The binder covered a pocket lined with aromatic side chains on a peptidyl-prolyl cis-trans isomerase from Pseudomonadota. Strands, short helical segments and loops all contributed to this surface, which also included several charged residues and a loop rich in glycine and alanine.

The target sequence was: MKNWICVAATSLLALGSAHAAAETTASGLVYEAITVGTGDQPTPTDTVRVHYRGWLPETGKEFDSSIARGQPAEFPLNRVIPCWTEGVQKMKVGGKAKLVCPPSIAYGSRGAGGAIPPNATLHFEVELLGVKGK

The starting binder, a nanobody of 118 residues, was: QVQLQESGGGLVQAGGSLRLSCTTSGFTGNFLGASWFRQAPGEEREFVGRILSKDGSTRYADSVKGRFTISRDNAKNTFYLQMNSLKTEDTAVYYCAALVGPVREEYWGQGTQVTVSS

Predicted complex (target, then binder):
């Protein structure tokens, strides 16, 4: 799987269409801000409210989406895969980011309940809508 | 908090049928998938089957294939295990498990006993 700097897209409807270059952290997370938020920045013990979608890059198949359901989701950051714990903390409320999660910071060689195959790299697009209690 | 609760267990004669339910509550996302496992006394927990939320596809252990069916009712936040043609070796505690979004570990129910008499 190639690491890619996302090509800037012409956006007609999005607030702020500037794309930062993708950053690879020490954990192997590839983080790319799509929209930089101006609100609260979450901590590892916060519960965040998000819209998100996740897909498998090899097939392009979406395995999850809160956007398709039209309802935001809430997750405690200390209960999610390490990729999310690290990546969502880089965001501020109002922001949108792409996360590429290699298996070592996702579900590893075990996978997850047949929904996520062993050794899968996961892609997410996350919009941080709020931090619970803030 | 996310909770899973199994129900519908009991005593049934071999050759009979039983339907287990797993009711979910306390979450704001959707399950990526839901699974059934079982454990007989003194044995390791055994995979029974799973259903994927995105496309409804299922996979079953060979020991139950053709006899057990998993289904889901989103309106009731419930998924089911229909068990037909039951055998005494199906006797076990049955557990449901589900993964929600990017959560690191599956949530588990507390189990329901199924006993198949000859």
């Amino acid at each position: 799987m190639k690491n890619w700097i996302c090509v800037a897209a012409t956006s007609l409807l999005a607030l702020g269409s500037a794309h930062a270059a993708a950053e690879t952290t020490a954990s192997g997370l590839v983080y790319e801000a799509i929209t930089v938020g101006t609100g609260d920045q979450p901590t590892p013990t916060d519960t965040v409210r998000v819209h998100y979608r996740g897909w498998l890059p090899e097939t392009g198949k979406e395995f999850d989406s809160s956007i398709a359901r039209g309802q935001p989701a809430e997750f405690p950051l200390n209960r999610v895969i390490p990729c999310w714990t690290e990546g969502v903390q880089k965001m501020k409320v109002g922001g949108k980011a792409k996360l590429v999660c290699p298996p070592s910071i996702a579900y590893g060689s075990r996978g997850a309940g047949g929904a996520i195959p062993p050794n899968a790299t996961l892609h997410f697009e996350v919009e941080l809508l709020g931090v619970k209690g803030k | 908090q996310v909770q899973l609760q199994e129900s519908g267990g009991g005593l049934v004669q071999a050759g009979g049928s039983l339907r287990l339910s797993c009711t979910t509550s306390g979450f704001t996302g959707n399950f990526l998938g839901a699974s059934w496992f079982r454990q007989a006394p003194g044995e390791e927990r055994e995979f029974v089957g799973r259903i994927l939320s995105k496309d409804g596809s299922t996979r079953y252990a060979d020991s139950v294939k053709g006899r057990f069916t998993i289904s889901r009712d989103n309106a009731k936040n419930t998924f089911y295990l229909q068990m037909n043609s039951l055998k005494t070796e199906d006797t076990a505690v049955y557990y449901c498990a589900a993964l929600v979004g990017p959560v690191r570990e599956e949530y588990w129910g507390q189990g329901t006993q199924v006993t198949v008499s000859s």

Residues are numbered sequentially along each chain, not by an antibody scheme. None of these binders was made or tested, and all structures and effects on binding were computed. At the outset, binder CDR3 placed P102 among target Y52, F75, W84 and F124, CDR1 lay against target F63, D64 and R69, and CDR2 reached target E62, G114 and A115. At each step a script mutated the best design so far, here called the template.

The first step introduced G33V and E106L, and the variant was expected to bind more tightly than the template. In CDR1, glycine 33 had made no steady contact, whereas valine rested against target G113. Position 106, in CDR3, had no lasting partner before or after. A small nonpolar side chain plausibly suited the exposed backbone of the glycine-rich loop, although the two effects were not separated. Both mutations were carried forward.

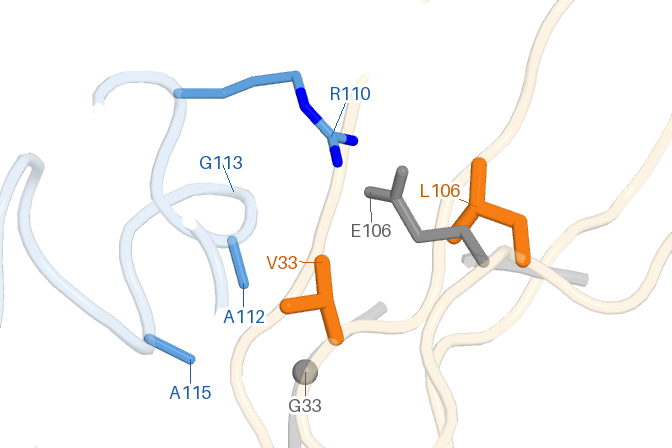
G33V and E106L near target R110, A112, G113 and A115, with old side chains in gray, new ones in orange and target residues in blue. Here and below, any dashes link polar atoms that lie close in one sampled model; the discussion ignores those that don't recur across predictions.

When it came to F31Y with L32Q, predicted binding became worse. Within CDR1, tyrosine 31 grazed target D64 and R69, where phenylalanine had held no contact, and glutamine 32 lay against target F63 and D64 as leucine had. Binder P102 lost target Y52. A less complete fit in the pocket may have contributed, and the template was kept.

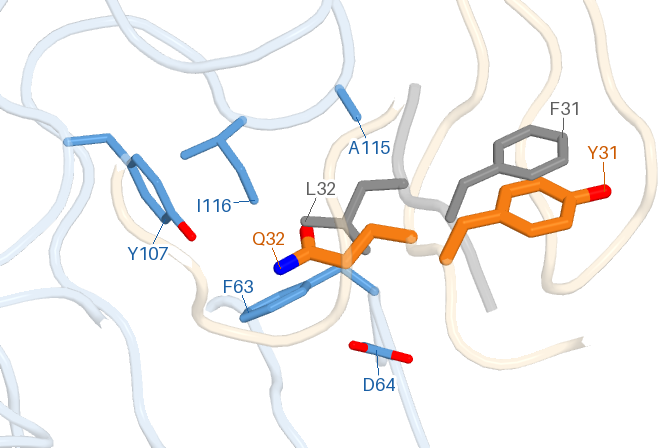
L32Q and F31Y with target F63, D64, Y107, A115 and I116.

The modelled interaction between the target and the G101N, R104M variant suffered greatly. In CDR3, glycine 101 had hydrogen-bonded through its backbone to target Y107, and arginine 104 to the backbone of target N78 and R79. The binder now shifted, bringing both new side chains against target F75 and pulling CDR1 off target F63, D64 and R69. Either the flexibility of glycine or the bonds at position 104 may have maintained the earlier pose. Neither mutation was retained.

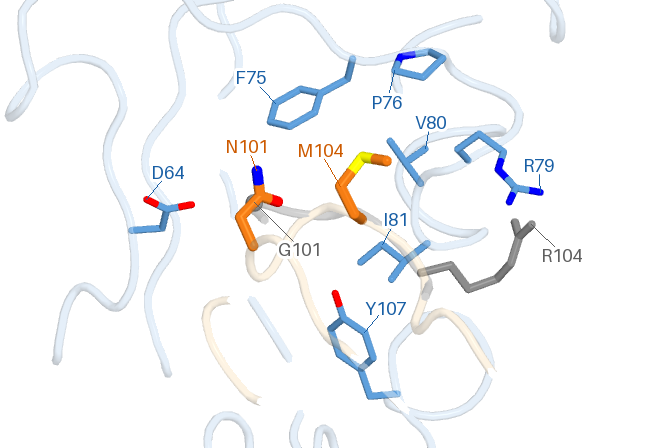
R104M and G101N among target D64, F75, R79, V80, I81 and Y107.

Binding was next computed for K54G with P102F, which hurt it severely. Glycine removed a faint contact between CDR2 and target K61. In the pocket, phenylalanine 102 kept proline's aromatic neighbours and its backbone bond to target I81, and traded target V80 for F63 and D64. However, binder L32 lost target F63 and binder V103 lost target F75, suggesting that the larger ring displaced its neighbours. The pair was discarded.

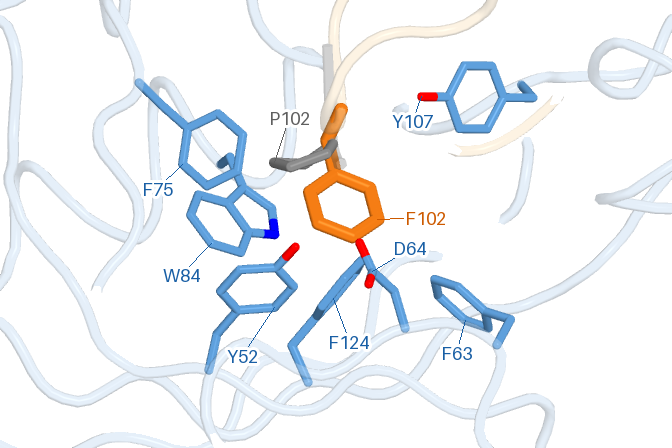
P102F among target Y52, F63, F75, W84, Y107 and F124.

The R104P variant was compared with the template, and its predicted binding was judged worse. Proline preserved the CDR3 contacts with target V80 and I81 but gave up the hydrogen bonds to the backbone of target N78 and R79. Proline has neither a backbone NH nor a side-chain donor, which probably mattered in this particular template. Arginine was kept.

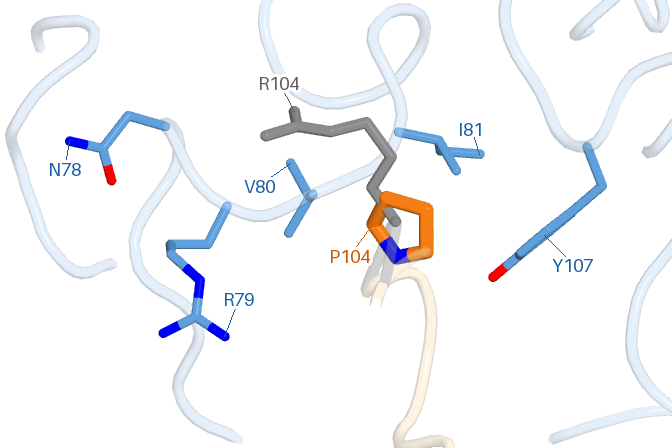
R104P beside target N78, R79, V80, I81 and Y107.

The variant carrying L32Q alone was expected to bind less tightly than the template. Glutamine met target F63 and D64, just as leucine did, but contacts along the target's G113 to A115 loop were rearranged: binder V33, S35 and F47 gained some, while R50 and L52 lost others. This exchange did not clearly explain the result, and the template stood.

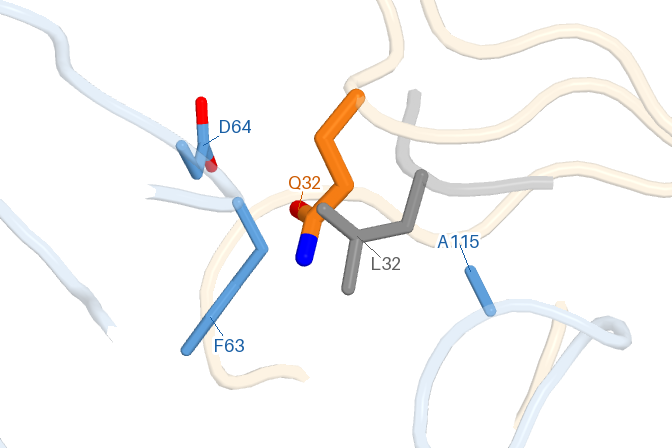
L32Q beside target F63, D64 and A115.

As for T28V with V33E, both in CDR1, modelled binding worsened. Threonine 28 had skimmed target R69 and P72 to E74, whereas valine settled on target Q71. Glutamate 33 stayed against target G113 and added a hydrogen bond to the G114 backbone, but binder R50 lost its bond to target G113, and binder L99 and P102 lost target Y107 and V80, respectively. Partly burying a charge against an uncharged loop may have cost more than the new bond returned. Both mutations were dropped.

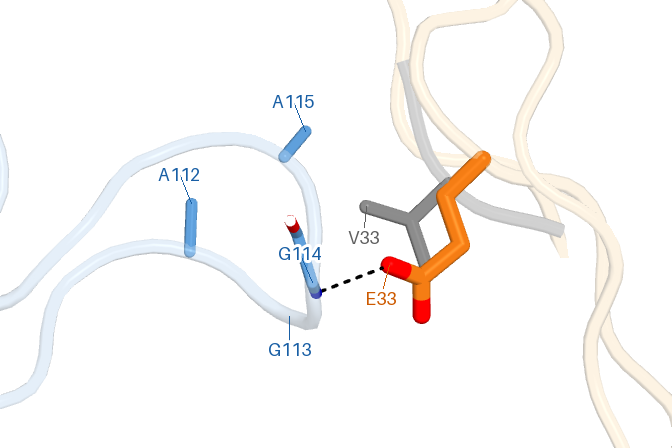
V33E beside target A112, G113, G114 and A115.

The predicted interaction between the target and the L32Q, V103E variant benefited. In CDR3, valine 103 had leaned on target F75. Glutamate instead lay along target R79 and formed a salt bridge with it, while keeping the backbone bond to target Y107. Glutamine 32 remained on target F63 and D64, and binder V33, S35 and F47 again gained contacts with the glycine-rich loop. Since L32Q alone had been unfavorable in the same template, the gain pointed to V103E, probably through charge pairing. Both mutations entered the template.

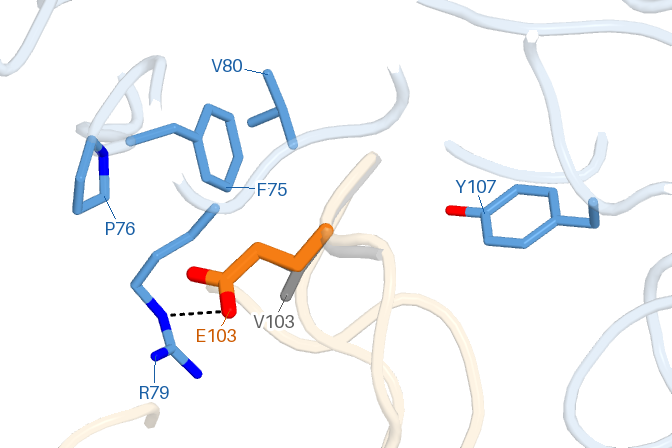
V103E with target F75, P76, R79, V80 and Y107.

Binding was modelled for G29N with R104P, which weakened it greatly. Asparagine 29 lost the backbone hydrogen bond that glycine had made from CDR1 to target R69. Position 104 left target N78 to P82 altogether and only brushed target F63, D64 and A115 as the binder moved into a different pose. Both mutations restrict backbone geometry, so either could have prompted the move. Neither was kept.

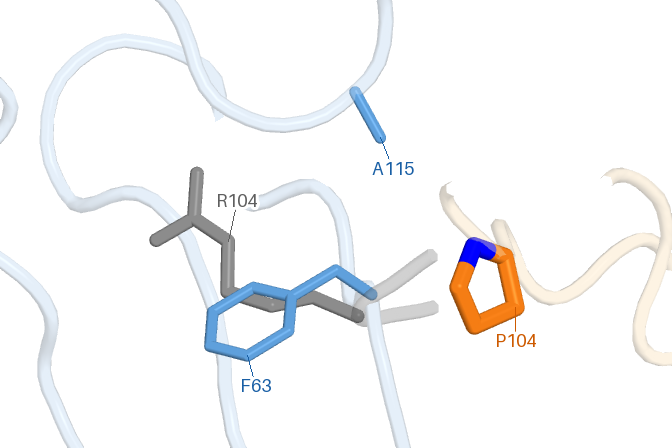
R104P near target F63 and A115, with the old binder laid onto the new pose.

The Q32L, L106K variant was set against the template, and its computed binding was judged about equivalent. The restored leucine touched target D64 but not F63, and position 106 swapped a glancing contact with target G113 for one with R79. Binder T28 and R50 gained hydrogen bonds to the target backbone, perhaps offsetting the loop contacts lost by binder V33, S35 and F47. The template was unchanged.

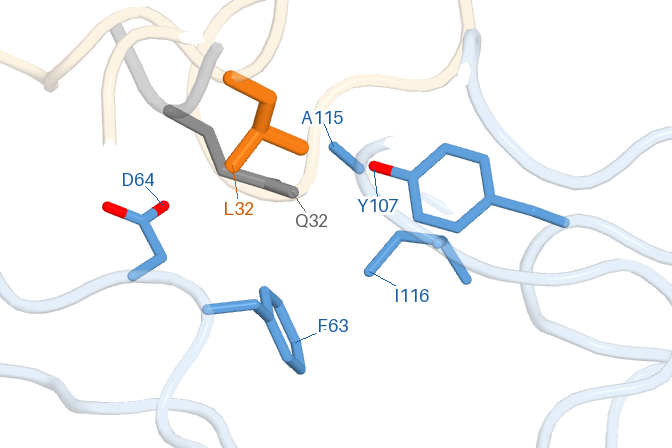
Q32L with target F63, D64, Y107, A115 and I116.

The G29W, L52W variant was expected to bind far less tightly than the template. In CDR2, tryptophan 52 pressed against target F63 and A115, which leucine had only grazed. Tryptophan 29, however, lacked glycine's backbone bond to target R69, and binder V33, K54 and R59 lost contacts with target G113, F63 and G114, respectively. The added bulk seemed to unsettle the surrounding interface, and the pair was rejected.

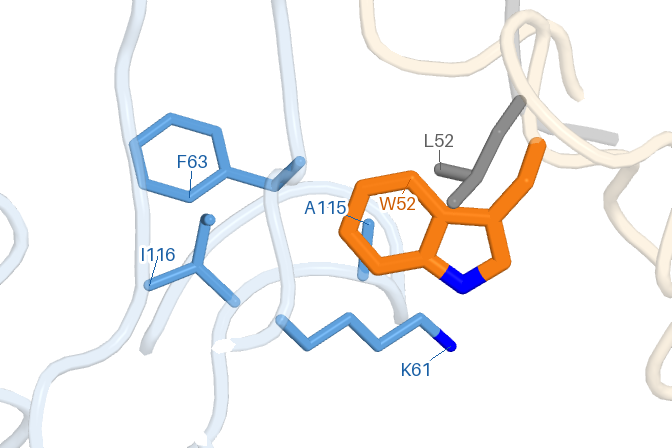
L52W beside target K61, F63, A115 and I116.

In the case of R50M with E103W, predicted binding fell sharply. Methionine could not replace the hydrogen bond from arginine 50, in CDR2, to the backbone of target G114. Tryptophan 103 spread over target F75, P76 and R79 but forfeited the salt bridge, and the binder's own Y107 also let go of target R79. Extra nonpolar contact apparently did not repay these polar losses, and neither mutation was adopted.

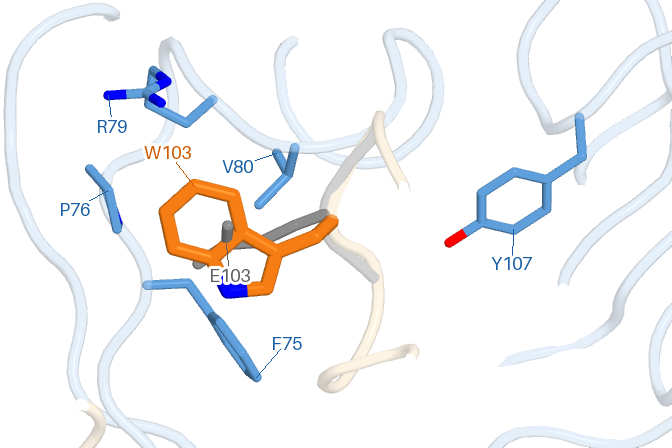
E103W with target F75, P76, R79, V80 and Y107.

The computed interaction between the target and the K54I, L106E variant was essentially unaffected. In CDR2, lysine 54 had touched target F63 and formed a salt bridge with E62, whereas isoleucine lay against target E62, D64 and A68. Glutamate 106 replaced leucine's marginal contact with a salt bridge to target R110 and a hydrogen bond to the G113 backbone, while binder E103 lost its packing against target R79. Gains and losses may have cancelled, and the template was retained.

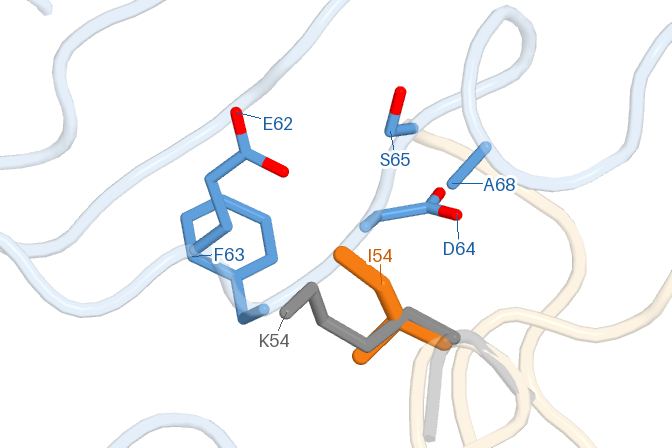
K54I beside target E62, F63, D64, S65 and A68.

Binding was predicted for L52Y with P102M, which impaired it severely. Tyrosine 52 firmed up leucine's light contact with target A115. Methionine 102 kept target W84, F124 and the backbone bond to I81, but left target Y52, F75 and V80 for F63 and D64. Binder Q32 and K54 both lost target F63. Like phenylalanine, methionine may have intruded where other binder residues sat, although neither replacement was examined alone. The variant was set aside.

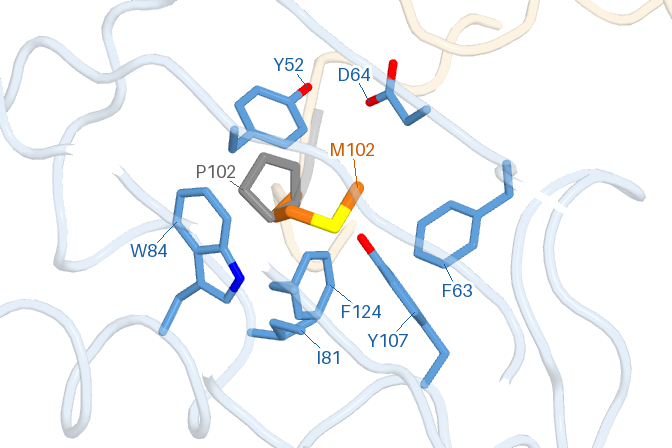
P102M among target Y52, F63, D64, I81, W84 and F124.

The K54V variant was assessed against the template, and its predicted binding was judged better. Valine gave up the salt bridge to target E62, yet stayed against E62 and F63 and also reached D64. Elsewhere, binder S35 gained packing on target G113, and binder Y107 lost its packing on target R79. An exposed salt bridge is often worth little, and a compact side chain may have fitted this stretch at a lower cost in flexibility than lysine. K54V was carried forward.

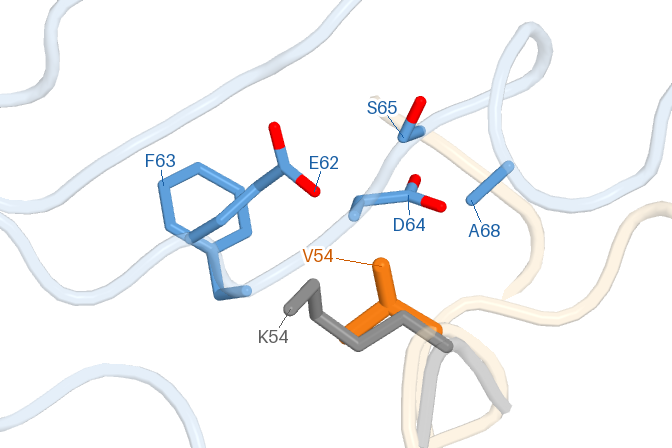
K54V beside target E62, F63, D64, S65 and A68.

When R104P was introduced into this template, the variant was expected to bind about as well as its parent. Arginine had run along target N78 to P82, hydrogen-bonding to the backbone, whereas proline touched only V80. Binder N30 gained target A73 and F75, and binder L52 gained target A115, which may have compensated. The cost of proline thus appeared to depend on the rest of the binder. Arginine remained in place.

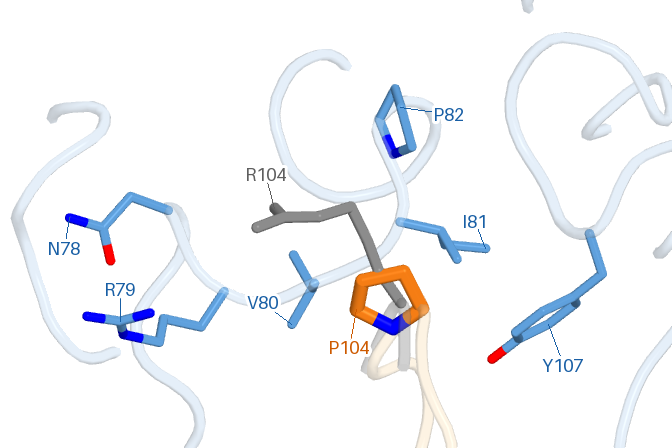
R104P with target N78, R79, V80, I81, P82 and Y107.

With L99W, modelled binding became much worse. In CDR3, leucine had rested on target Y107. Tryptophan hydrogen-bonded to that residue and extended to target F63, A112 and I116, and binder V100 and P102 also gained contacts. In CDR1, however, G29, Q32 and V33 lost target R69, F63 and G113, respectively. The indole probably wedged CDR1 away from the surface, and leucine was kept.

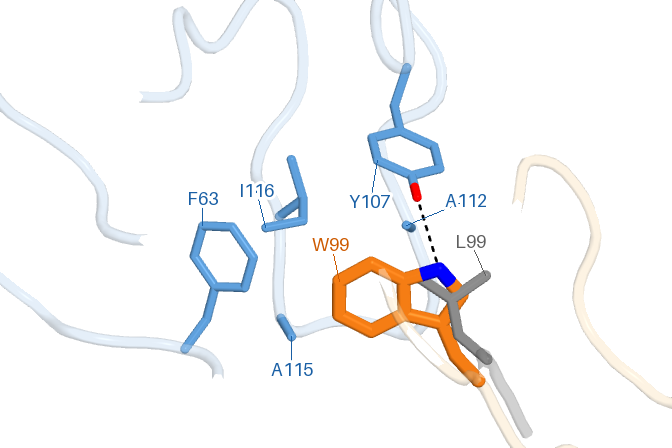
L99W among target F63, Y107, A112, A115 and I116.

The predicted interaction between the target and the F31Y, E105D variant was little changed. Phenylalanine 31 had brushed target D64 and R69, and tyrosine bonded to R69 through its backbone, which needed no hydroxyl. Position 105, in CDR3, held no steady contact as either acid, and binder R104 lost target P82. These conservative changes probably lay too near the periphery to matter, and they were not retained.

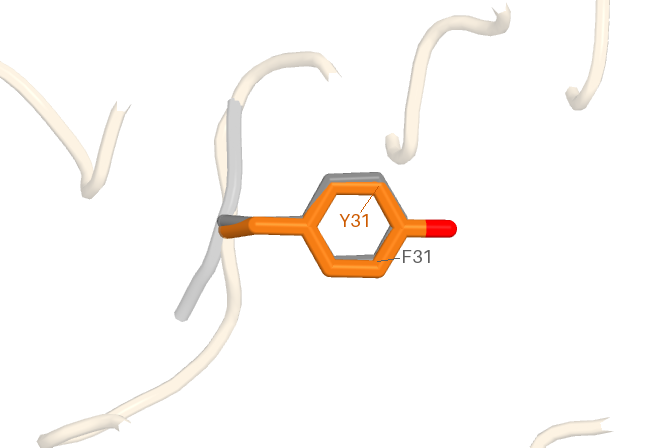
F31Y, with no target residue close enough to be drawn.

The best design overall emerged from the fifteenth step and carried L32Q, G33V, K54V, V103E and E106L. It was predicted to bind far better than the starting nanobody, and its interface was modelled with confidence.

Its sequence was: QVQLQESGGGLVQAGGSLRLSCTTSGFTGNFQVASWFRQAPGEEREFVGRILSVDGSTRYADSVKGRFTISRDNAKNTFYLQMNSLKTEDTAVYYCAALVGPERELYWGQGTQVTVSS

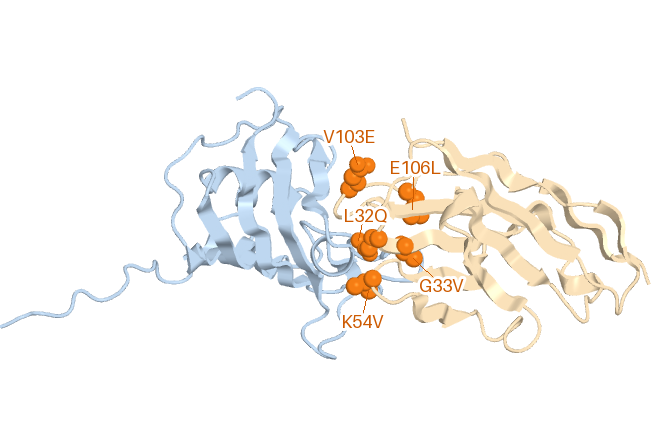
The final complex, with the target in pale blue, the binder in pale orange and side chains that differ from the start as orange spheres.

Taken together, the predictions favored a binder anchored by CDR3, with a compact proline at 102 in the aromatic pocket, leucine at 99 against target Y107, and glutamate at 103 paired with target R79. Binder R104 supplied hydrogen bonds to the adjoining target backbone, and although proline matched it in one template, no replacement improved on it. Around this core, the models preferred valine at binder position 54 against target E62 to D64. On the target's glycine-rich loop they favored binder V33, which had arrived together with L106 and was supported by hydrogen bonds from binder S35, R50 and R59. Binder position 32 accepted leucine or glutamine, depending on context.

The predictions argued most clearly against tryptophan at binder position 99. On the evidence of paired mutations, they also disfavored larger residues at binder positions 52 and 102, tryptophan at 103, an acid at 33, and the loss of R50 or of the glycines at 29 and 101. Bulky side chains often gained contacts of their own while stripping them from neighbours, so the favored designs were those that kept all three CDRs seated on the target together.